The binder covered a patch of helices, strands and loops on the TDP-N-acetylfucosamine:lipid II N-acetylfucosaminyltransferase of Qipengyuania, where nonpolar side chains lay among acidic and basic ones.

The target sequence, possibly a single domain of the enzyme: MIEQDDPDAVENCLLLVWSEEEAPDIEFDRANDVVKGGAISCSTGASPSRFEAAIAALREAARSGDKARILAQLGIPLLYIDENGERQDLTEEQVEALFDDIFDPNMLDMLQRLDLSQMTVEKEKGAFFALGSLWLVVDEKGQPKVVTVNRQALLEAATAAVDQADLGQGRPID

The starting design, a 70-residue minibinder: NEEEEEKELKEEAKRLFREIIALRRKIKEEGSNDPELRERLRRLMREFRKVRWKHKWLALRNMFGLDLSR

The two are predicted to dock like this:
Amino acid sequence: MIEQDDPDAVENCLLLVWSEEEAPDIEFDRANDVVKGGAISCSTGASPSRFEAAIAALREAARSGDKARILAQLGIPLLYIDENGERQDLTEEQVEALFDDIFDPNMLDMLQRLDLSQMTVEKEKGAFFALGSLWLVVDEKGQPKVVTVNRQALLEAATAAVDQADLGQGRPID
Amino acid sequence: NEEEEEKELKEEAKRLFREIIALRRKIKEEGSNDPELRERLRRLMREFRKVRWKHKWLALRNMFGLDLSR
Repeated sequence: MIEQDDPDAVENCLLLVWSEEEAPDIEFDRANDVVKGGAISCSTGASPSRFEAAIAALREAARSGDKARILAQLGIPLLYIDENGERQDLTEEQVEALFDDIFDPNMLDMLQRLDLSQMTVEKEKGAFFALGSLWLVVDEKGQPKVVTVNRQALLEAATAAVDQADLGQGRPID
Repeated sequence: NEEEEEKELKEEAKRLFREIIALRRKIKEEGSNDPELRERLRRLMREFRKVRWKHKWLALRNMFGLDLSR
């Protein structure tokens, strides 16, 4: 099992992903490859700049309300976990039919605030945001795709943030 | 069994990765611009990406699907 904190191993992963890119952003990738959980390049197989491009596309699609652009960033079938923890594997047609349930205002707000520095990589699984609310995996073409949307995790993360703010301010909980 | 398939995909991805690294090292050390070696590397990379995608996809499904059924 290869350890991701090995400097030689990290440089090899970056060199490998760069060999697949026509115009790699070497400076950006070296500065941003290490996140919580390890190196993006080694854990996922794509460069940090490719993840940043995917994240920027998601932010813009969510800000504009463009359903087609959000759909373009998804890996199909999409693993959807609702607010109660119940899961479904959704075809593209099912994602379209359930779009407003999946990408509700809370999820769209989270997408608009995606920041690469807040991404976590998990060896063997992929990259995620917001305590597992959104998972990305690199596809066969080397592009990061959203493969899991977990609304239960998002609600749990938002609840924890509100509870901590209330305790720190001394205000009663409504 | 889906957990066994996940392990098989993981091992295949590791094998392909080792071959890719070895081939890249050979090309670099020999200073080769040999188009046959570069084409072989391109094929290995495509196969590696396919296997890795299947592996990660199944690993996420096993994490949420099979474990959640308990």

Every structure and outcome here came from computation, not from laboratory measurement. Each candidate was made from the incumbent, the best design so far, and compared with it. Substitutions always refer to the binder.

## Candidate 1

K10->N, W57->E and L68->K came first. K10, in the first helix, formed a salt bridge with target E124. In the second helix, W57 grazed target P77 and L68 had no steady partner. The model suggested that the trio left affinity lower than before. No reliable pose emerged, so the lost charge pair was only a possible cause.

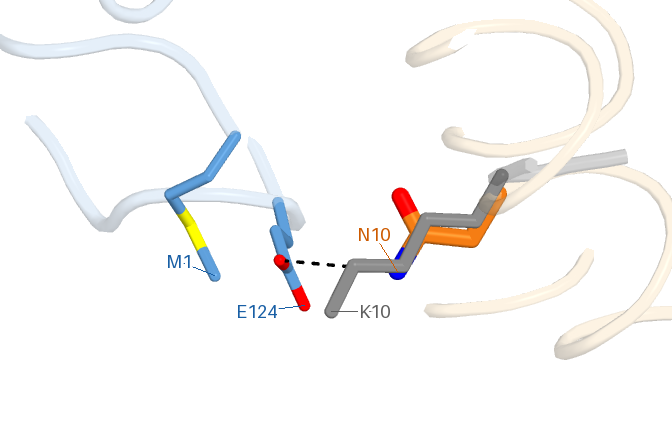
K10->N near target M1 and E124, with the old side chain gray, the new one orange and target residues blue. The close-ups each come from a single predicted structure, whose polar contacts are dashed; only those that persist from model to model count as bonds in the text.

## Candidate 2

This candidate combined K56->A, R61->P and L68->A, all in the second helix. K56 lay against target E124, K125 and V137. R61 touched target L79, hydrogen-bonded to the P77 backbone and paired with D89, while L68 was unengaged. In predicted binding, the incumbent held a large advantage. The variant could not be placed confidently. Proline may have disrupted the helix, though shortening K56 could also have mattered.

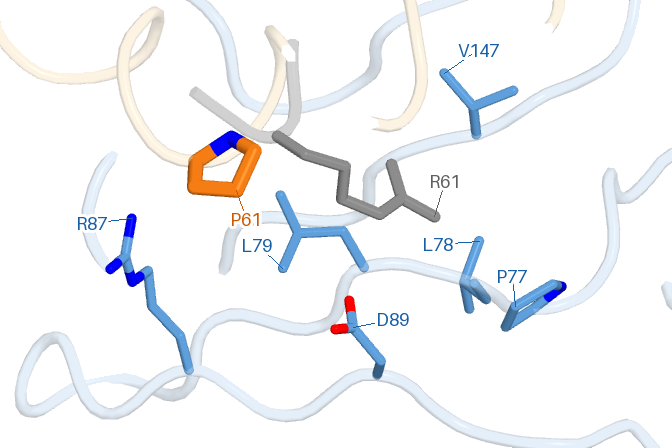
R61->P beside target P77, L79, R87 and D89.

## Candidate 3

R24->N, R49->Q and R61->F replaced three arginines. R24 hydrogen-bonded to target S19 and the L15 backbone, R49 bound target E20 and the E140 backbone, and R61 paired with target D89. Swapped into the incumbent, these substitutions severely impaired modelled binding. The pose was uncertain, but removing positive charges that faced acidic residues was a plausible cost.

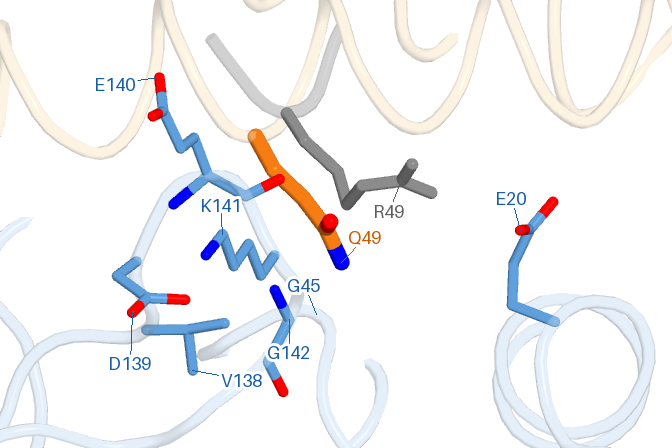
R49->Q near target E20, D139 and E140.

## Candidate 4

R49->D and R61->N altered the partners of target E20 and D89, and L66->R replaced a leucine that brushed target R87. Predicted affinity decreased. D49 still touched target E140, N61 hydrogen-bonded to target R87, and R66 found no steady partner. The salt bridges at both positions were gone, and the new hydrogen bond apparently did not compensate.

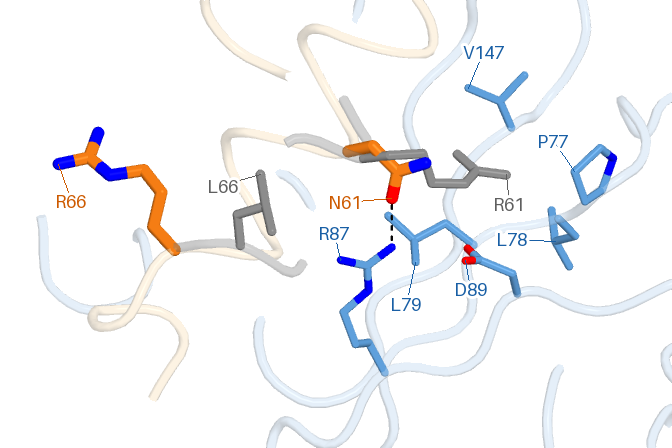
R61->N and L66->R around target L79, R87 and D89.

## Candidate 5

M63->E, G65->Y and L68->E changed the far end of the second helix. Only M63 had steady contacts, with target K125 and W135. When these substitutions were modelled, the complex was destabilized. No dependable pose was available to explain why, although glutamate would be a poor substitute for methionine against a tryptophan ring.

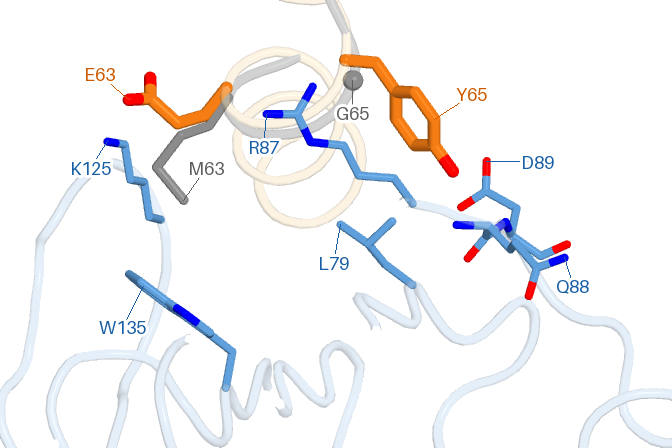
M63->E and G65->Y near target R87, K125 and W135.

## Candidate 6

L68->V shortened a side chain that made no lasting contact with the target. The predicted consequence was essentially preserved binding. Valine was equally unengaged, suggesting that this position contributed little. The starting design remained the incumbent.

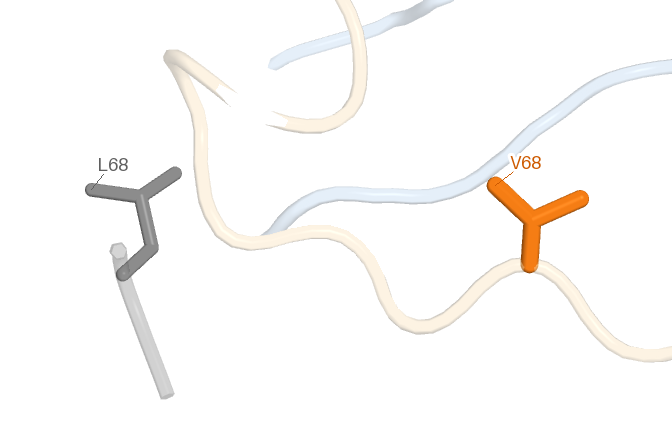
L68->V, with the old binder laid onto the new pose and no target residue close enough to draw.

## Candidate 7

K56->F put an aromatic ring where lysine had rested on target E124, K125 and V137. The model suggested that affinity was higher than before. F56 kept those neighbors and also reached target G126. A flat ring probably covered the valine and glycine better than a flexible chain did, and it removed a positive charge beside target K125. This candidate became the incumbent.

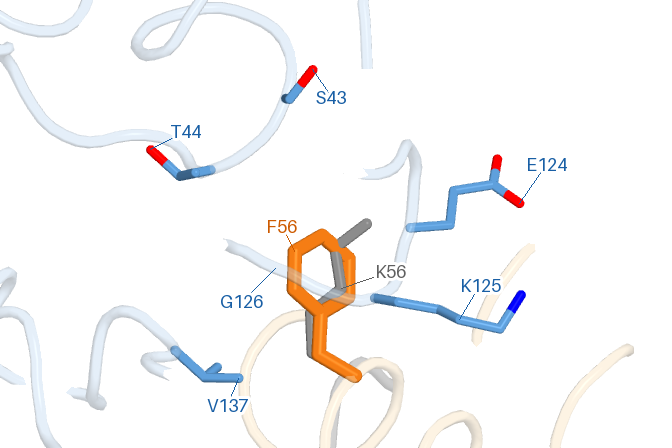
K56->F among target E124, K125, G126 and V137.

## Candidate 8

R49->K, F56->L and L60->M each kept the broad chemical class of the residue. R49 bound target E20 and E140, F56 covered target E124 to G126 and V137, and L60 leaned on target K125 and W135. The computed binding comparison went heavily to the incumbent. Without a trustworthy pose, no single substitution could be blamed, but side-chain shape seemed to matter as well as class.

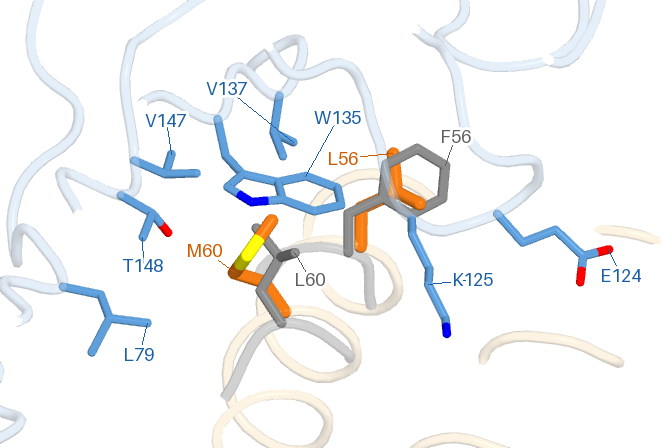
F56->L and L60->M near target K125, W135 and V137.

## Candidate 9

K50->E, R52->K and R70->Q were tried together. K50 touched target E140, R52 touched target G45, and the terminal R70 had no steady partner. Introduced into the incumbent, they sharply impaired predicted binding. The model settled on no convincing pose. Repulsion between E50 and target E140 was one possible explanation.

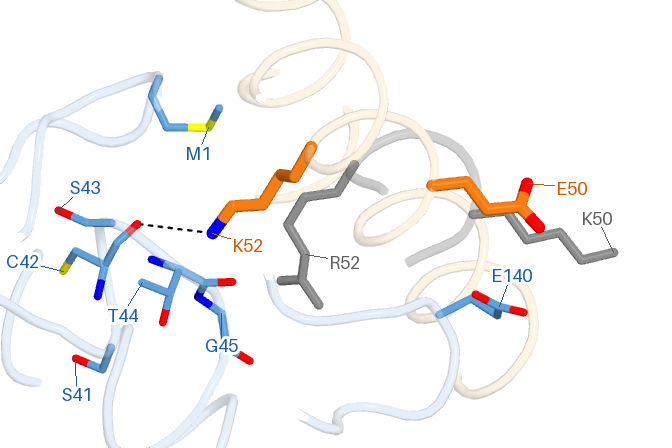
R52->K and K50->E near target T44, G45 and E140.

## Candidate 10

F56->A removed the ring lying on target E124, K125, G126 and V137. Relative to the incumbent, computed affinity decreased. A56 reached only target K125 and V137. Elsewhere, R52 gained a hydrogen bond to the target T44 backbone and R24 lost its bond to target S19. A methyl group was probably too small to cover the site.

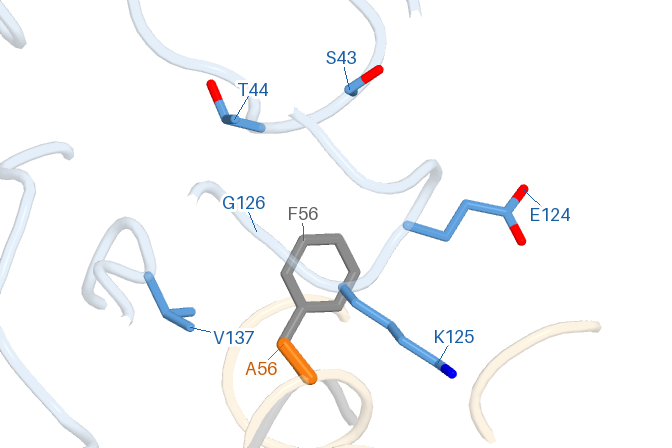
F56->A facing target E124, K125, G126 and V137.

## Candidate 11

M45->R, W53->Y and A59->S all fell in the second helix. M45 rested on target L16 and E20, W53 spanned target V137 to E140 and V147, and A59 skimmed target E124 and K125. In the model, the complex was stabilized.

R45 formed a salt bridge with target E20 and a hydrogen bond to S19. Y53 retained target V137, D139 and V147, and S59 hydrogen-bonded to target K125. W57 also gained contact with target V147, while R24 let go of target S19 and K50 of target E140. The new polar pairings may have driven the gain, but no substitution was tested alone. All three were carried forward in the new incumbent.

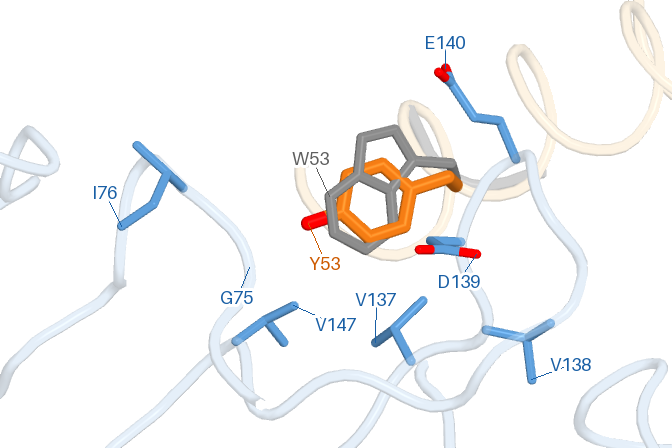
W53->Y against target V137, D139, E140 and V147.

## Candidate 12

F56->Q offered a polar amide in place of the ring on target E124, K125, G126 and V137. The predicted consequence was greatly weakened binding. Q56 hydrogen-bonded to the target S43 backbone but no longer touched K125 or G126. R45 also lost its salt bridge with target E20, and Y53 its contact with target V147. As with lysine and alanine, the site seemed less well served without a broad nonpolar face.

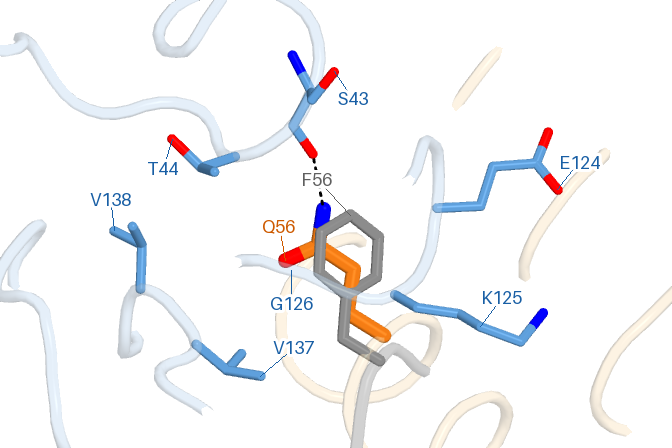
Close-up of F56->Q with target S43, E124, K125, G126 and V137.

## Candidate 13

F48->K placed a charge at a second-helix position with no steady target contact. The model suggested that affinity stayed about where it was. K48 formed a salt bridge with target E20, but R46 came close to the like-charged target K141, R24 left target L16 and F64 left target W135. These changes may have cancelled out, or E20 may already have been well served by R45 and R49. The substitution was not kept.

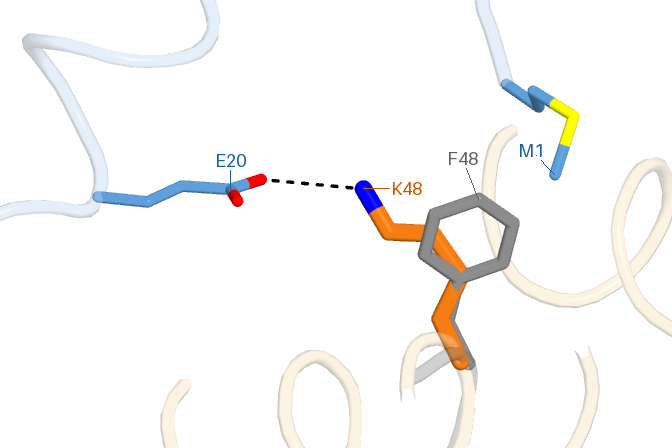
F48->K near target M1 and E20.

## Candidate 14

L66->V trimmed a residue that, in this incumbent, had no stable hold on the target. The predicted binding comparison was roughly a tie. V66 also stayed clear of the target, which probably explained the indifference, and the incumbent stood.

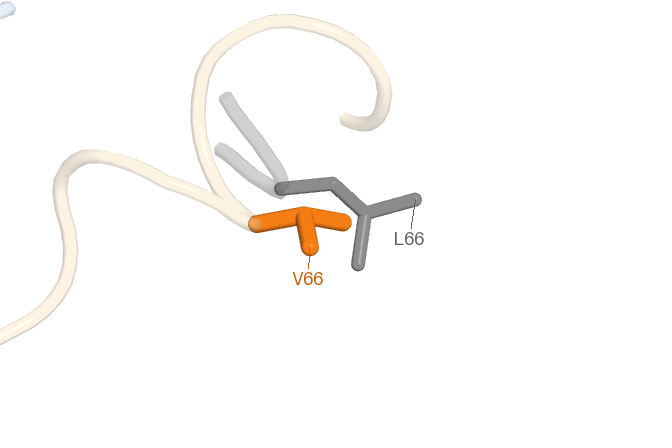
L66->V, with no target residue near enough to be shown.

## Candidate 15

I21->F, R45->N and L60->M spanned both helices. I21 grazed target L16, R45 bound target S19 and E20, and L60 lay on target K125 and W135. Together they badly impaired modelled binding. F21 only brushed target D6, N45 traded the salt bridge with target E20 for a hydrogen bond, and M60 shifted from target K125 toward V147. Y53 lost target V147, and W57 its bond to the target P77 backbone. The cost may have been spread across these sites.

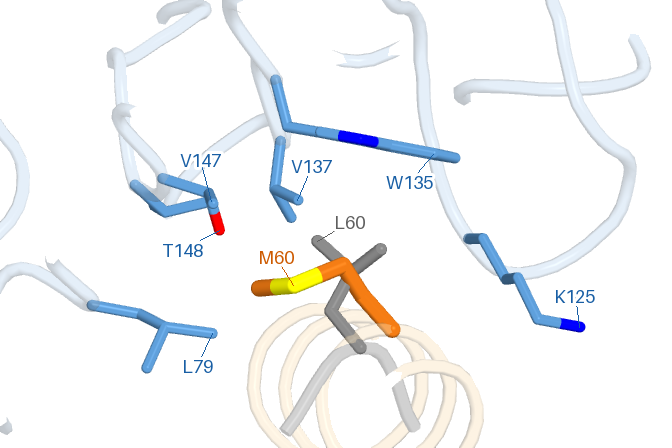
L60->M among target K125, W135 and V147.

## Candidate 16

M63->P replaced the methionine resting on target K125 and W135. Predicted affinity fell steeply. P63 made no steady contact and the pose shifted, with S59 losing its bond to target K125 and F64 leaving target I81 and T148. Proline cannot donate a backbone hydrogen bond, so it probably distorted the helix as well as removing methionine's packing.

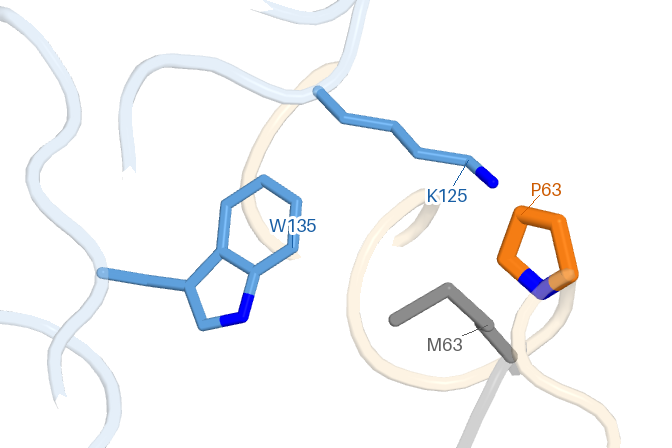
M63->P beside target K125 and W135.

## Candidate 17

This candidate carried R24->L, R49->E and Y53->R. R24 touched target L16, R49 bound target E20 and E140, and Y53 covered target V137, D139 and V147. The modelled complex was strongly destabilized, and its pose was unresolved. Placing an acid between acids and a charge over valines could each have contributed.

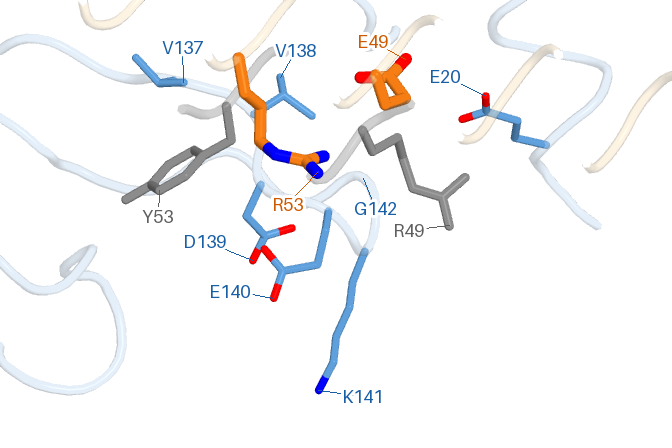
Y53->R and R49->E near target E20, V137, D139 and E140.

## Candidate 18

K10->L, F17->L and R61->E were combined. K10 paired with target E124, F17 touched target L16, and R61 paired with target D89 while lying near R87. The computed consequence was much weaker binding. Both leucines kept the old neighbors, but the salt bridge to target E124 vanished, E61 faced the like-charged target D89, and S59 lost its bond to target K125. Poorer charge matching was a likely cause.

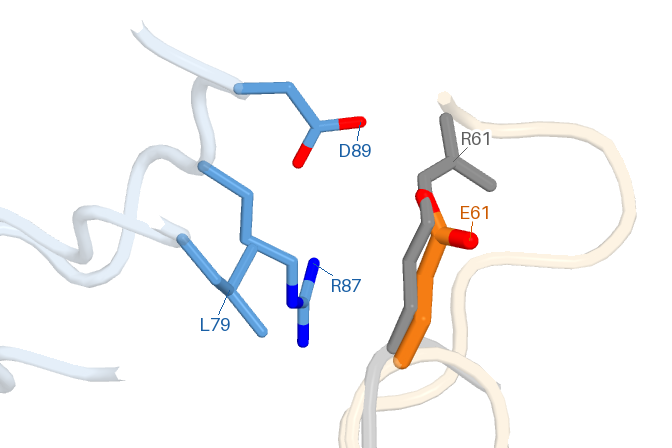
R61->E near target L79, R87 and D89.

## What the target favored

The best design was candidate 11, carrying K56->F, M45->R, W53->Y and A59->S. It had a confidently modelled interface and was predicted to bind far better than the start.

Its sequence: NEEEEEKELKEEAKRLFREIIALRRKIKEEGSNDPELRERLRRLRREFRKVRYKHFWLSLRNMFGLDLSR

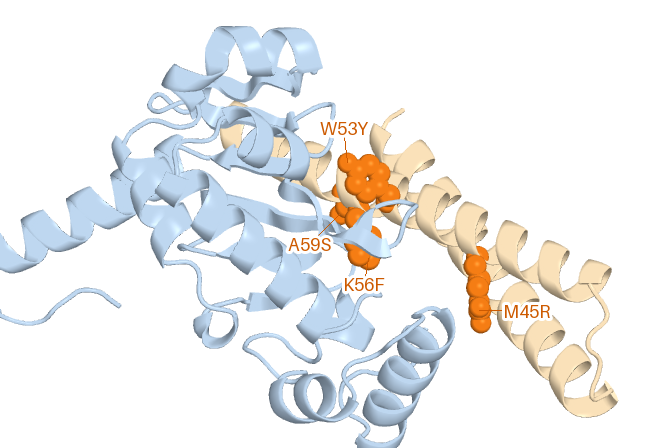
The final complex, with the target pale blue, the binder pale orange and side chains that differ from the start as orange spheres.

The predictions favored an intact second helix presenting a largely nonpolar face. The clearest preference was for phenylalanine at binder position 56, over target E124 to G126 and V137. Around it, Y53 and W57 met target V147, L60 and M63 covered target K125 and W135, and F64 reached target I81, W135 and T148.

At the edges, the favored design matched target acids with positive side chains: R45 and R49 at E20, R46 at E140, R61 at D89 and K10 at E124. S59 supplied a hydrogen bond to target K125. Support for these choices came from modelled contacts or grouped substitutions, so their individual worth remained uncertain.

The predictions argued against small or polar residues at binder position 56 and proline within the contact helix, and more tentatively against acids at 49, 50, 61 or 63. Valine at 66 or 68, or an extra salt bridge from 48, brought no clear predicted gain.